Client: The target is the DUF1653 domain-containing protein, from Bacteria, with this sequence: MKIGKYQHYKGKTYEVIGIAQHSETLEELVVYRAPYKSVEFGENVLWVRPLKMFGESIKIDGKDVPRFKYIGRG
The starting binder is a nanobody, numbered straight along its chain: QVQLQESGGGLVQAGGSLRLSCAASGSTISGKLAGWYRQAPGKQREFVAISGDGRANYAGSVKGRFTISRDNAKNTVYLQMNSLEPEDTAVYYCNVKRDGDDYWGQGTQVTVSA

In silico complex, binder last:
Amino acid sequence: MKIGKYQHYKGKTYEVIGIAQHSETLEELVVYRAPYKSVEFGENVLWVRPLKMFGESIKIDGKDVPRFKYIGRG
Amino acid sequence: QVQLQESGGGLVQAGGSLRLSCAASGSTISGKLAGWYRQAPGKQREFVAISGDGRANYAGSVKGRFTISRDNAKNTVYLQMNSLEPEDTAVYYCNVKRDGDDYWGQGTQVTVSA
Repeated sequence: MKIGKYQHYKGKTYEVIGIAQHSETLEELVVYRAPYKSVEFGENVLWVRPLKMFGESIKIDGKDVPRFKYIGRG
Repeated sequence: QVQLQESGGGLVQAGGSLRLSCAASGSTISGKLAGWYRQAPGKQREFVAISGDGRANYAGSVKGRFTISRDNAKNTVYLQMNSLEPEDTAVYYCNVKRDGDDYWGQGTQVTVSA
């Protein structure tokens, strides 16, 4: 999995910082930053998501679309 | 596809209480963020409360008066609203978040009379 910017299929961009391991289960977790301010969560929040889920595709109008697409390091 | 149905709205006097329910179908809410937003006439939809499985965040205006909770076995999210004020009058919407997507119910009207 590449480090850098990913675009959610609805258009928002996130910065993947790395892959962590859950200290008790060894599950691999993608660490990514939402470079946005929200009233719910604050700003520049670091999120984690299971690697398997981050890398999954979804069905949109009958087509497989990656939920998060790598778009480079910029 | 998550479908959401709110209930429990109504008319209540200031100082009173209401409990809103949001039944989810089509997907489990376990492991997902679920919350409540509201929209008063002439205003934009605003955040009220949101929870995961272990933690909740609240808008400052409702903190201490409102409590979000969930029952994952019933696939349902609740909003307990205490010490209601006329300024709490709004349509209340249930929200479930999934990987950058938002799912919304149709809303339930809450009216708080002086």
Nobody has measured binding here: the structures and the effects of each change alike are computed by a structure prediction model.

Client: The first variant puts aspartate in place of Asn57, in the binder's second CDR loop. What happens?

Consultant: The modelled interface deteriorates, so Asn57 stays. In the starting design, its side chain hydrogen-bonds to the backbone of target Glu40. With aspartate, the model gives no placement reliable enough to read contacts from. A likely reason is charge: aspartate brings a negative group towards the target's own negative Glu40.

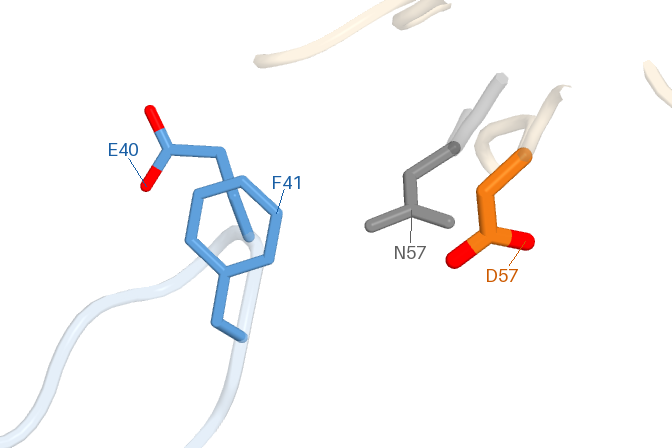
Close-up of aspartate (orange) in place of Asn57 (gray), with target residues Glu40 and Phe41 in blue. Here and below, any dashes link polar atoms that lie close in one sampled model; the text follows the consensus of the predictions, so the two can differ.

Client: Next, alanine in place of Leu33, in the first CDR loop?

Consultant: The modelled interface gets worse, and leucine is kept. Leu33 rests against target Phe41, one greasy side chain on another. The variant's pose is too uncertain to show what replaces that contact, but alanine is much smaller and probably covers less of the phenylalanine.

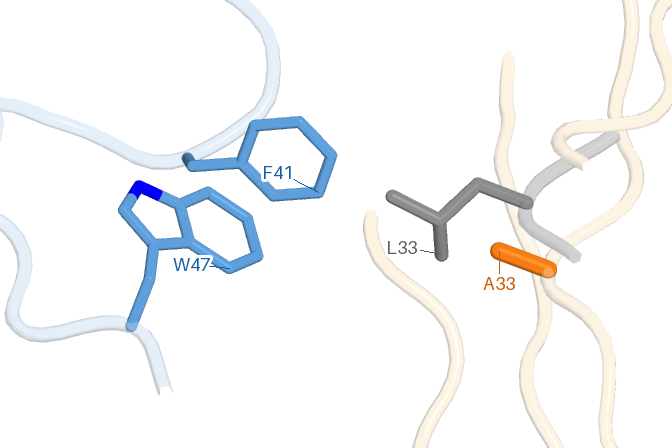
Close-up of alanine in place of Leu33, with target residues Phe41 and Trp47.

Client: Now two substitutions together: methionine in place of Ile50, in the second CDR loop, and tyrosine in place of Asp99, in the third.

Consultant: Again the modelled interface deteriorates, and neither is carried forward. Ile50 lies against target Phe41. Asp99 forms salt bridges with target Arg49 and Arg67, and its backbone hydrogen-bonds to target His8. Tyrosine has no negative charge to offer those arginines, which may be part of the cost. The new contacts can't be read with confidence, and the pair can't be separated.

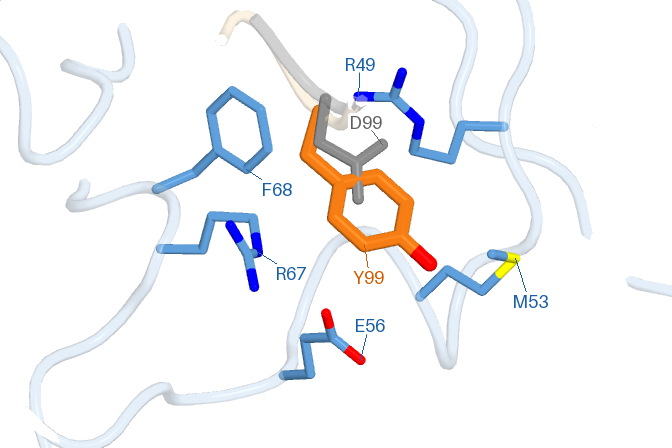
Close-up of tyrosine in place of Asp99, with target residues Arg49, Met53, Glu56, Arg67 and Phe68.

Client: What about arginine in place of Lys97 with tyrosine in place of Gly100, both in the third CDR loop?

Consultant: The modelled interface improves, and both substitutions enter the best design so far. Gly100 only grazes target His8 and Lys10. Tyr100 lies against target His8 and Tyr14, hydrogen-bonds to target Tyr32, and makes a backbone hydrogen bond to Lys10. Position 97 stays at the margin, near target Glu40 and now Phe41. Nearby, Arg98 settles on target Met53, and Asp99 gains a hydrogen bond and packing with His8. The large aromatic ring probably helps by filling space glycine leaves empty, though the pair is tested only together.

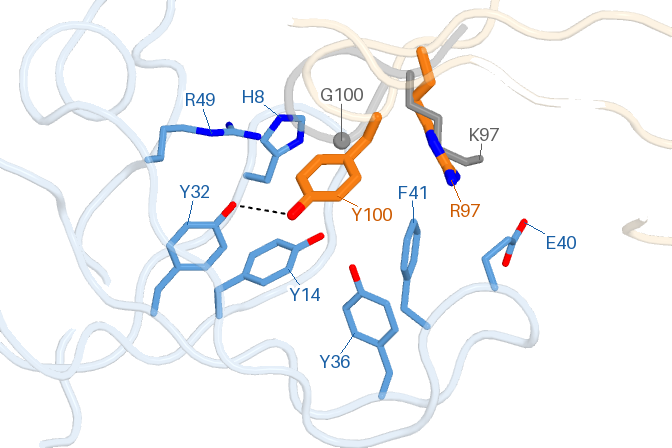
Close-up of tyrosine in place of Gly100 and arginine in place of Lys97, with target residues His8, Tyr14, Tyr32, Tyr36, Glu40, Phe41 and Arg49.

Client: From there, arginine in place of Tyr100 and tyrosine in place of Asp101?

Consultant: The modelled interface deteriorates, so Tyr100 and Asp101 remain. Asp101, also in the third loop, hydrogen-bonds to target Tyr9 and forms a salt bridge with target Lys10. The double variant gives up that negative charge and places a positive one at 100, close to Lys10, so repulsion is a plausible factor. Its own contacts are unresolved, and the two effects can't be told apart.

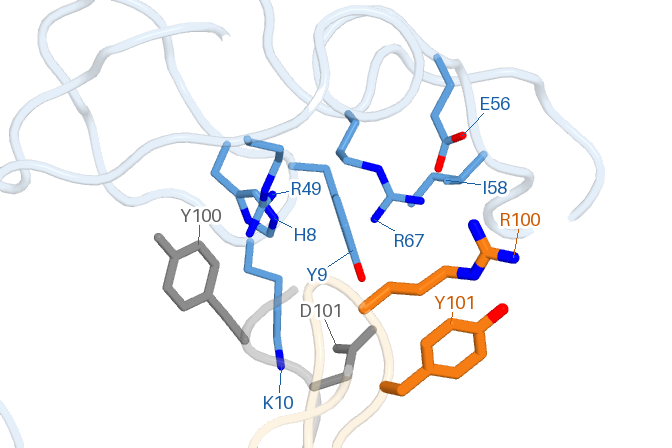
Close-up of arginine in place of Tyr100 and tyrosine in place of Asp101, the variant laid onto the earlier design's pose, with target residues His8, Tyr9, Lys10, Arg49, Glu56, Ile58 and Arg67.

Client: And glutamine in place of Asp99 with tryptophan in place of Tyr100?

Consultant: This pair also makes the modelled interface worse, and the best design so far is unchanged. Asp99 now packs against target His8, Met53 and Arg67, hydrogen-bonds to His8, and keeps its salt bridges to Arg49 and Arg67. Glutamine is polar but uncharged, so it can't keep those salt bridges. Whether tryptophan also does harm is unknown, as the model settles on no dependable arrangement.

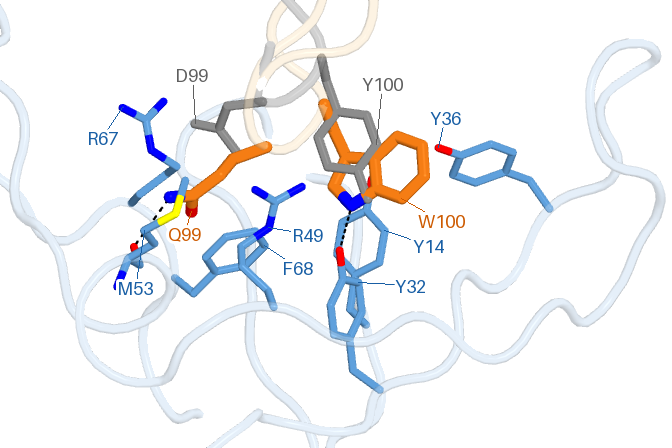
Close-up of glutamine in place of Asp99 and tryptophan in place of Tyr100, with target residues Tyr14, Tyr32, Tyr36, Arg49, Met53, Arg67 and Phe68.

Client: Then take position 99 alone: asparagine in place of Asp99.

Consultant: The modelled interface deteriorates, and aspartate is retained. This is a telling comparison, because asparagine is almost the same size and still polar. What it lacks is the negative charge facing target Arg49 and Arg67, which is the likeliest reason for the loss. The variant's exact contacts remain uncertain.

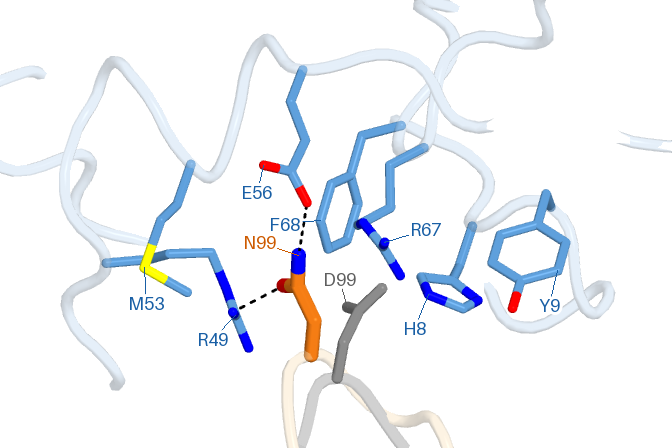
Close-up of asparagine in place of Asp99, with target residues His8, Tyr9, Arg49, Met53, Glu56, Arg67 and Phe68.

Client: Position 100 alone, then: lysine in place of Tyr100?

Consultant: Worse once more in the model, so Tyr100 stays. Lysine has no aromatic ring to lay against target His8 and Tyr14, and it adds positive charge near target Lys10. Either could explain the drop, but the predicted pose is too unsure to choose between them.

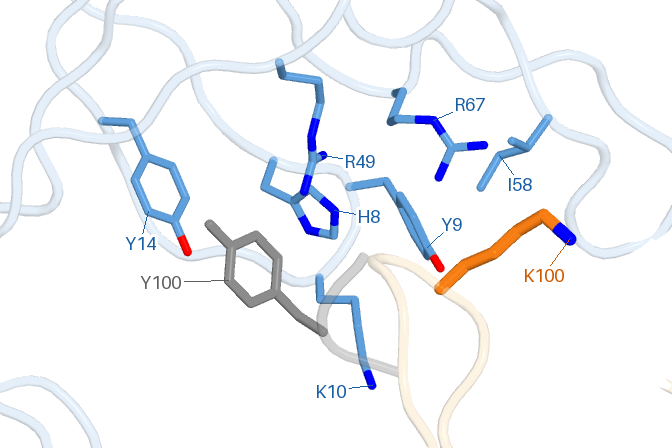
Close-up of lysine in place of Tyr100, the variant laid onto the earlier design's pose, with target residues His8, Tyr9, Lys10, Tyr14, Arg49, Ile58 and Arg67.

Client: Glycine in place of Asp99?

Consultant: The modelled interface deteriorates sharply, and the substitution is dropped. Glycine has no side chain, so the salt bridges to target Arg49 and Arg67 have nothing to form with, and the packing on Met53 probably suffers too. No trustworthy contacts emerge for the variant.

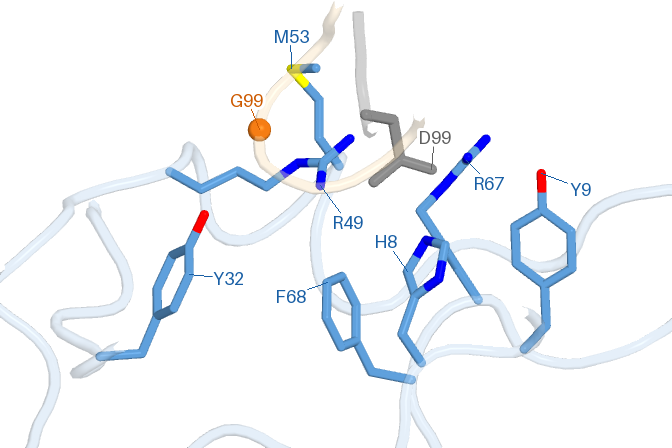
Close-up of glycine in place of Asp99, with target residues His8, Tyr9, Tyr32, Arg49, Met53, Arg67 and Phe68.

Client: Alanine in place of Asp99?

Consultant: The modelled interface deteriorates, though less severely than with glycine. The best design so far keeps its aspartate. Alanine's small, uncharged side chain can't pair with the two target arginines, which probably accounts for the loss, although its position isn't confidently modelled.

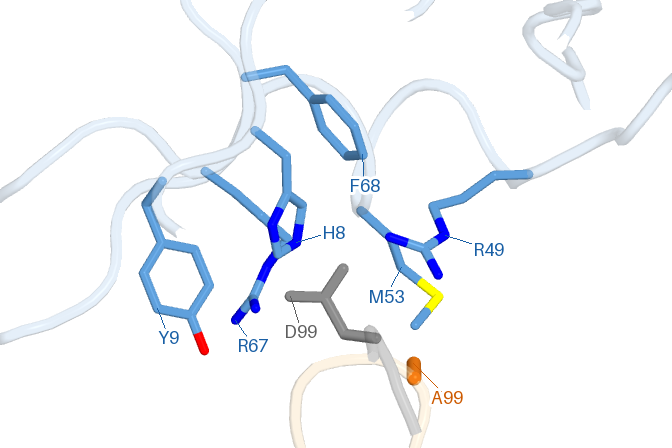
Close-up of alanine in place of Asp99, with target residues His8, Tyr9, Arg49, Met53, Arg67 and Phe68.

Client: Serine in place of Asp99, which at least keeps a polar group?

Consultant: The modelled interface is worse here as well, and Asp99 stays. Serine can hydrogen-bond, but it is neutral, so polarity alone doesn't seem to satisfy target Arg49 and Arg67. Where the serine ends up is not clear from the prediction.

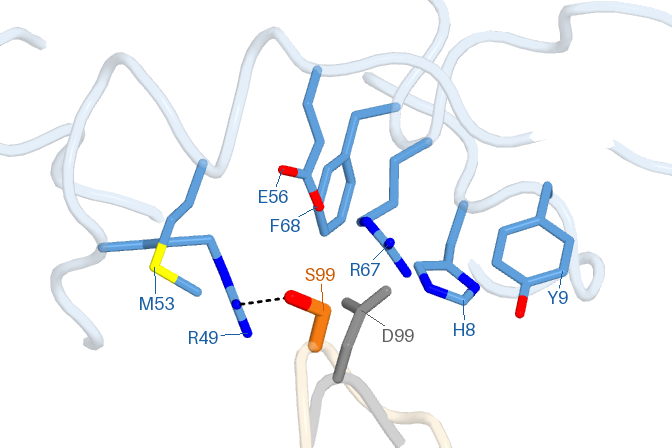
Close-up of serine in place of Asp99, with target residues His8, Tyr9, Arg49, Met53, Glu56, Arg67 and Phe68.

Client: One residue earlier in the third loop: tryptophan in place of Arg98?

Consultant: The modelled interface improves by a wide margin, and Trp98 joins the best design so far. Both side chains lie on target Met53, so the partner doesn't change; Asp101 also gains packing on target Lys10. Tryptophan offers a broad nonpolar surface to methionine, and it removes a positive charge that sat close to target Arg67 in the starting design. Those are the probable reasons.

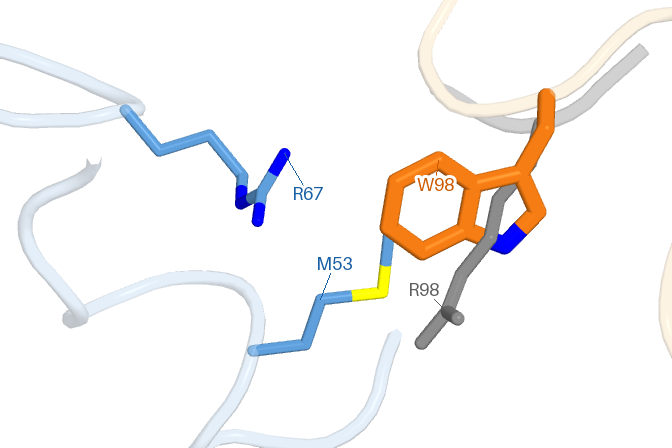
Close-up of tryptophan in place of Arg98, with target residues Met53 and Arg67.

Client: With Trp98 in place, alanine replaces Asp99 and phenylalanine replaces Tyr100.

Consultant: The modelled interface deteriorates greatly, and both substitutions are rejected. Alanine loses the charge that pairs with target Arg49 and Arg67. Phenylalanine keeps a ring but lacks the hydroxyl, so it can't repeat the side-chain hydrogen bond to target Tyr32. The share of each is unknown, and the contacts aren't resolved.

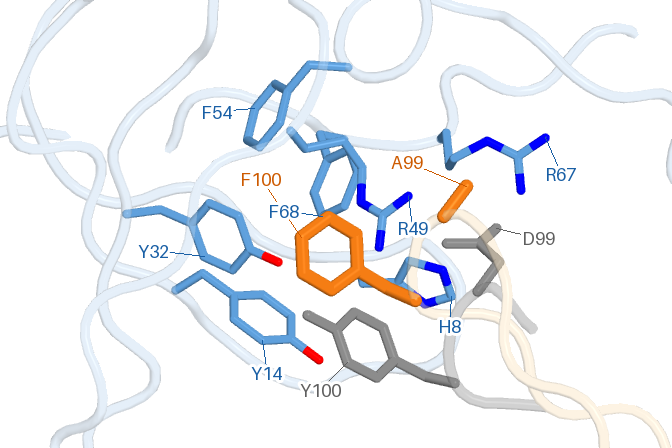
Close-up of phenylalanine in place of Tyr100 and alanine in place of Asp99, with target residues His8, Tyr14, Tyr32, Arg49, Phe54, Arg67 and Phe68.

Client: Valine in place of Asn57 and threonine in place of Tyr100?

Consultant: Another large deterioration in the modelled interface, so Asn57 and Tyr100 stay. Valine merely skirts target Glu40 and Phe41, without the hydrogen bond to the Glu40 backbone. Threonine still touches target His8 and Tyr14 and hydrogen-bonds to His8, but the links to Lys10 and Tyr32 are gone. Asp99 gains packing on target Arg49, which evidently doesn't compensate. Valine's nonpolar side chain and threonine's small size may both cost something.

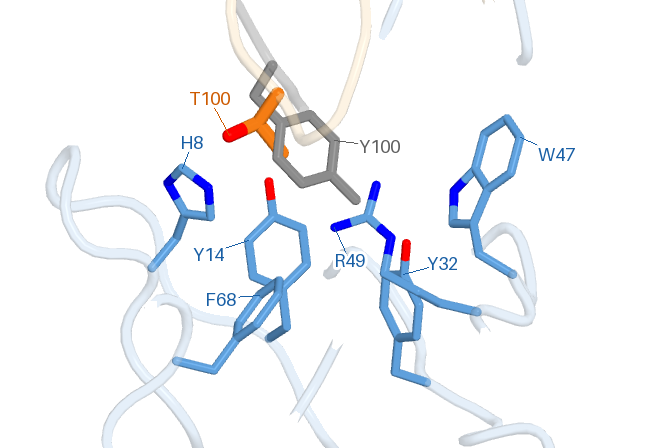
Close-up of threonine in place of Tyr100, with target residues His8, Tyr14, Tyr32, Trp47, Arg49 and Phe68.

Client: Phenylalanine in place of Leu33?

Consultant: The modelled interface deteriorates, and leucine is kept. The contacts don't explain this: phenylalanine still packs on target Phe41 and reaches Trp47 as well. Extra contact is no guarantee of a better prediction.

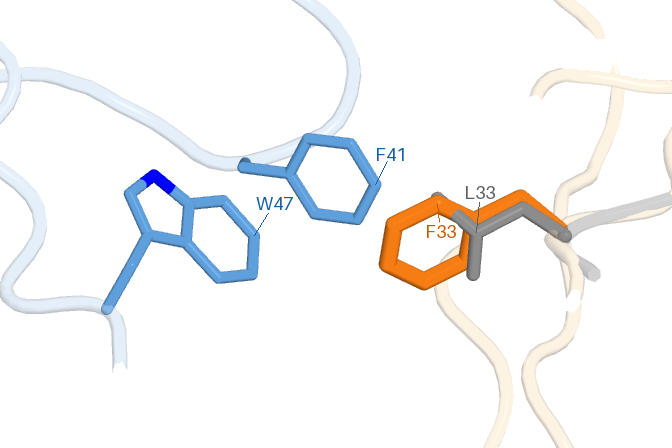
Close-up of phenylalanine in place of Leu33, with target residues Phe41 and Trp47.

Client: Glutamine in place of Asp101?

Consultant: The modelled interface improves, and Gln101 enters the best design so far. Asp101 hydrogen-bonds to target Tyr9, and packs on and forms a salt bridge with Lys10; Gln101 keeps only a hydrogen bond to Lys10. On contacts alone one might expect a loss, so the gain is unexplained.

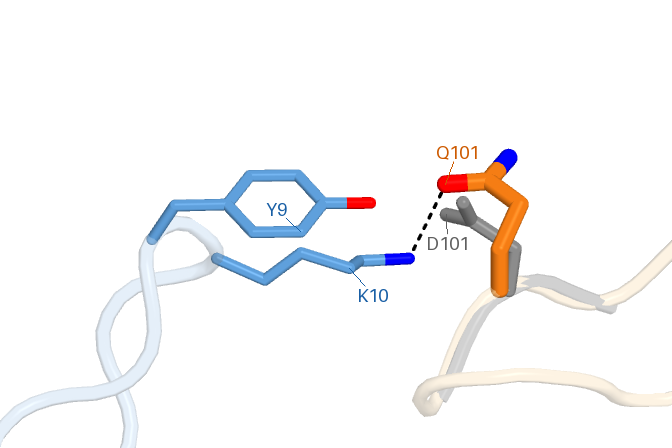
Close-up of glutamine in place of Asp101, with target residues Tyr9 and Lys10.

Client: Isoleucine in place of Trp98 and glycine in place of Tyr100?

Consultant: The modelled interface deteriorates greatly, and neither is adopted. Trp98 covers target Met53, while Tyr100 packs on His8, Tyr14 and Tyr32 and hydrogen-bonds to Tyr32 and, through its backbone, Lys10. Both replacements are smaller and lack a ring, so lost aromatic surface is a fair inference. The pose is uncertain, and the pair can't be split.

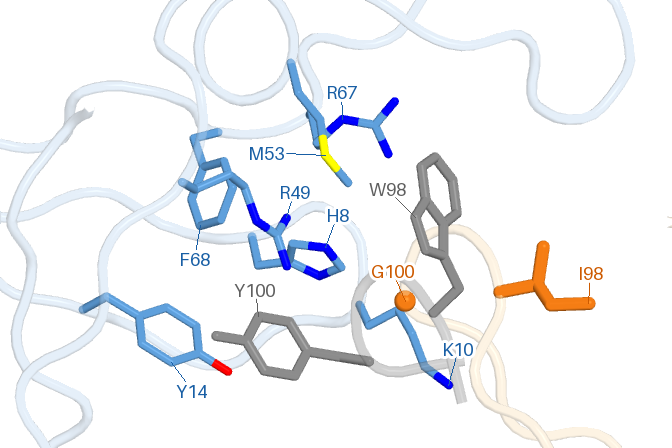
Close-up of glycine in place of Tyr100 and isoleucine in place of Trp98, the variant laid onto the earlier design's pose, with target residues His8, Lys10, Tyr14, Arg49, Met53, Arg67 and Phe68.

Client: Serine in place of Tyr100, on its own?

Consultant: The modelled interface deteriorates greatly, and tyrosine stays. Serine has only marginal contact with target His8, Lys10 and Tyr14, and both hydrogen bonds disappear. Asp99 picks up a hydrogen bond to target Tyr9 but leaves Met53, while Gln101 packs on Lys10. Serine is probably just too small to replace the ring.

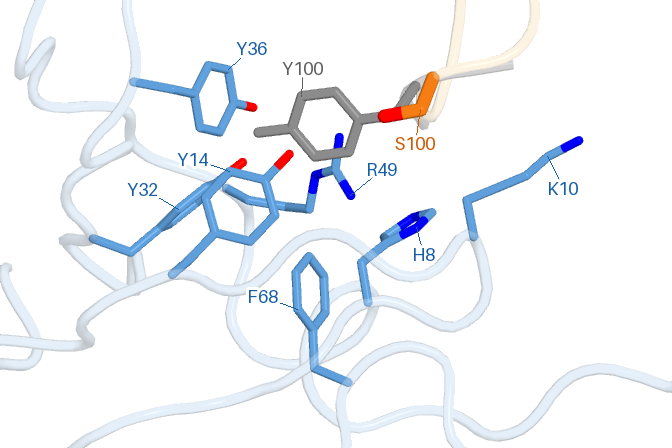
Close-up of serine in place of Tyr100, with target residues His8, Lys10, Tyr14, Tyr32, Tyr36, Arg49 and Phe68.

Client: Glycine in place of Ile50 and aspartate in place of Tyr100?

Consultant: The modelled interface deteriorates greatly, and the best design so far stands. Asp100 does find partners: a salt bridge with target Arg49, a hydrogen bond to Tyr32, a backbone hydrogen bond to Tyr14, and packing on His8 and Tyr32. But Gly50 loses Ile50's steady contact with target Glu40 and Phe41, and the whole binder shifts. Leu33 and Arg97 move onto target Trp47, and Asp99 hydrogen-bonds to Tyr9. Meanwhile framework Tyr37 loses its hydrogen bond to Glu40, and framework Phe47 its packing on Val39 and Glu40. The new salt bridge probably can't repay those losses, but neither substitution can be blamed alone.

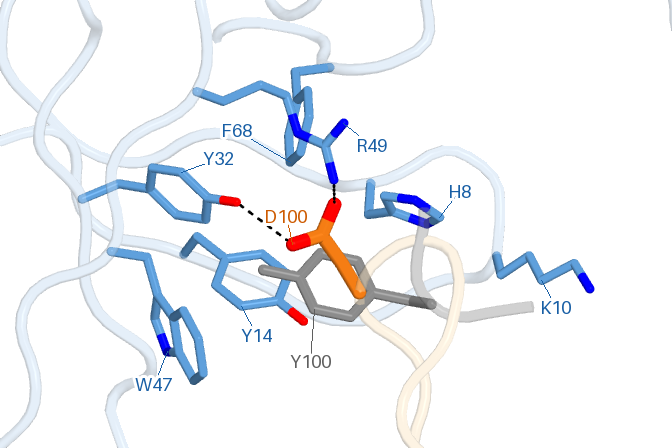
Close-up of aspartate in place of Tyr100, with target residues His8, Lys10, Tyr14, Tyr32, Trp47, Arg49 and Phe68.

Client: Which design is the overall best, then?

Consultant: The one carrying Arg97, Trp98, Tyr100 and Gln101. Its modelled interface is far better than the starting design's, with moderate confidence in the predicted contacts. Its sequence: QVQLQESGGGLVQAGGSLRLSCAASGSTISGKLAGWYRQAPGKQREFVAISGDGRANYAGSVKGRFTISRDNAKNTVYLQMNSLEPEDTAVYYCNVRWDYQDYWGQGTQVTVSA

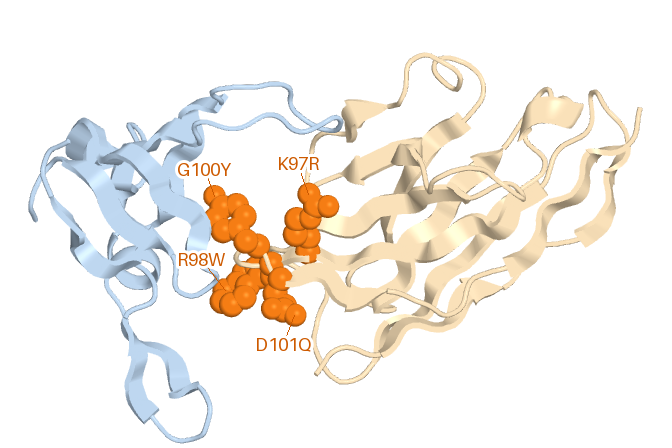
The whole final complex, with the target in pale blue, the binder in pale orange, and the side chains that differ from the start as orange spheres.

Client: What does this target want from a binder?

Consultant: The predictions favor a third CDR loop that mixes charge with aromatic surface. Position 99 needs aspartate, facing target Arg49 and Arg67: every replacement tried is worse, including neutral asparagine, serine and alanine on their own. Position 100 favors tyrosine, against His8, Tyr14 and Tyr32; lysine and serine each fail alone, while the verdicts on phenylalanine and tryptophan are clouded by accompanying changes. Position 98 favors tryptophan on Met53 over arginine.

At 101, glutamine is preferred to aspartate, for reasons the contacts don't show. Arg97 forms a salt bridge with target Glu40 in the final model, but its own value is untested, since it arrived with Tyr100.

Around target Glu40 and Phe41, the predictions favor Asn57 for its hydrogen bond and Leu33 for its fit, with both smaller alanine and larger phenylalanine worse at 33. Ile50 also seems worth keeping, though it was changed only alongside other residues. Framework Tyr37 and Phe47 support this edge and were never varied.

What to avoid is neutralizing Asp99, shrinking Tyr100, or placing a negative charge at 57. Nor should a new contact be trusted by itself: Phe33 and Asp100 both gain partners in variants whose modelled interfaces deteriorate.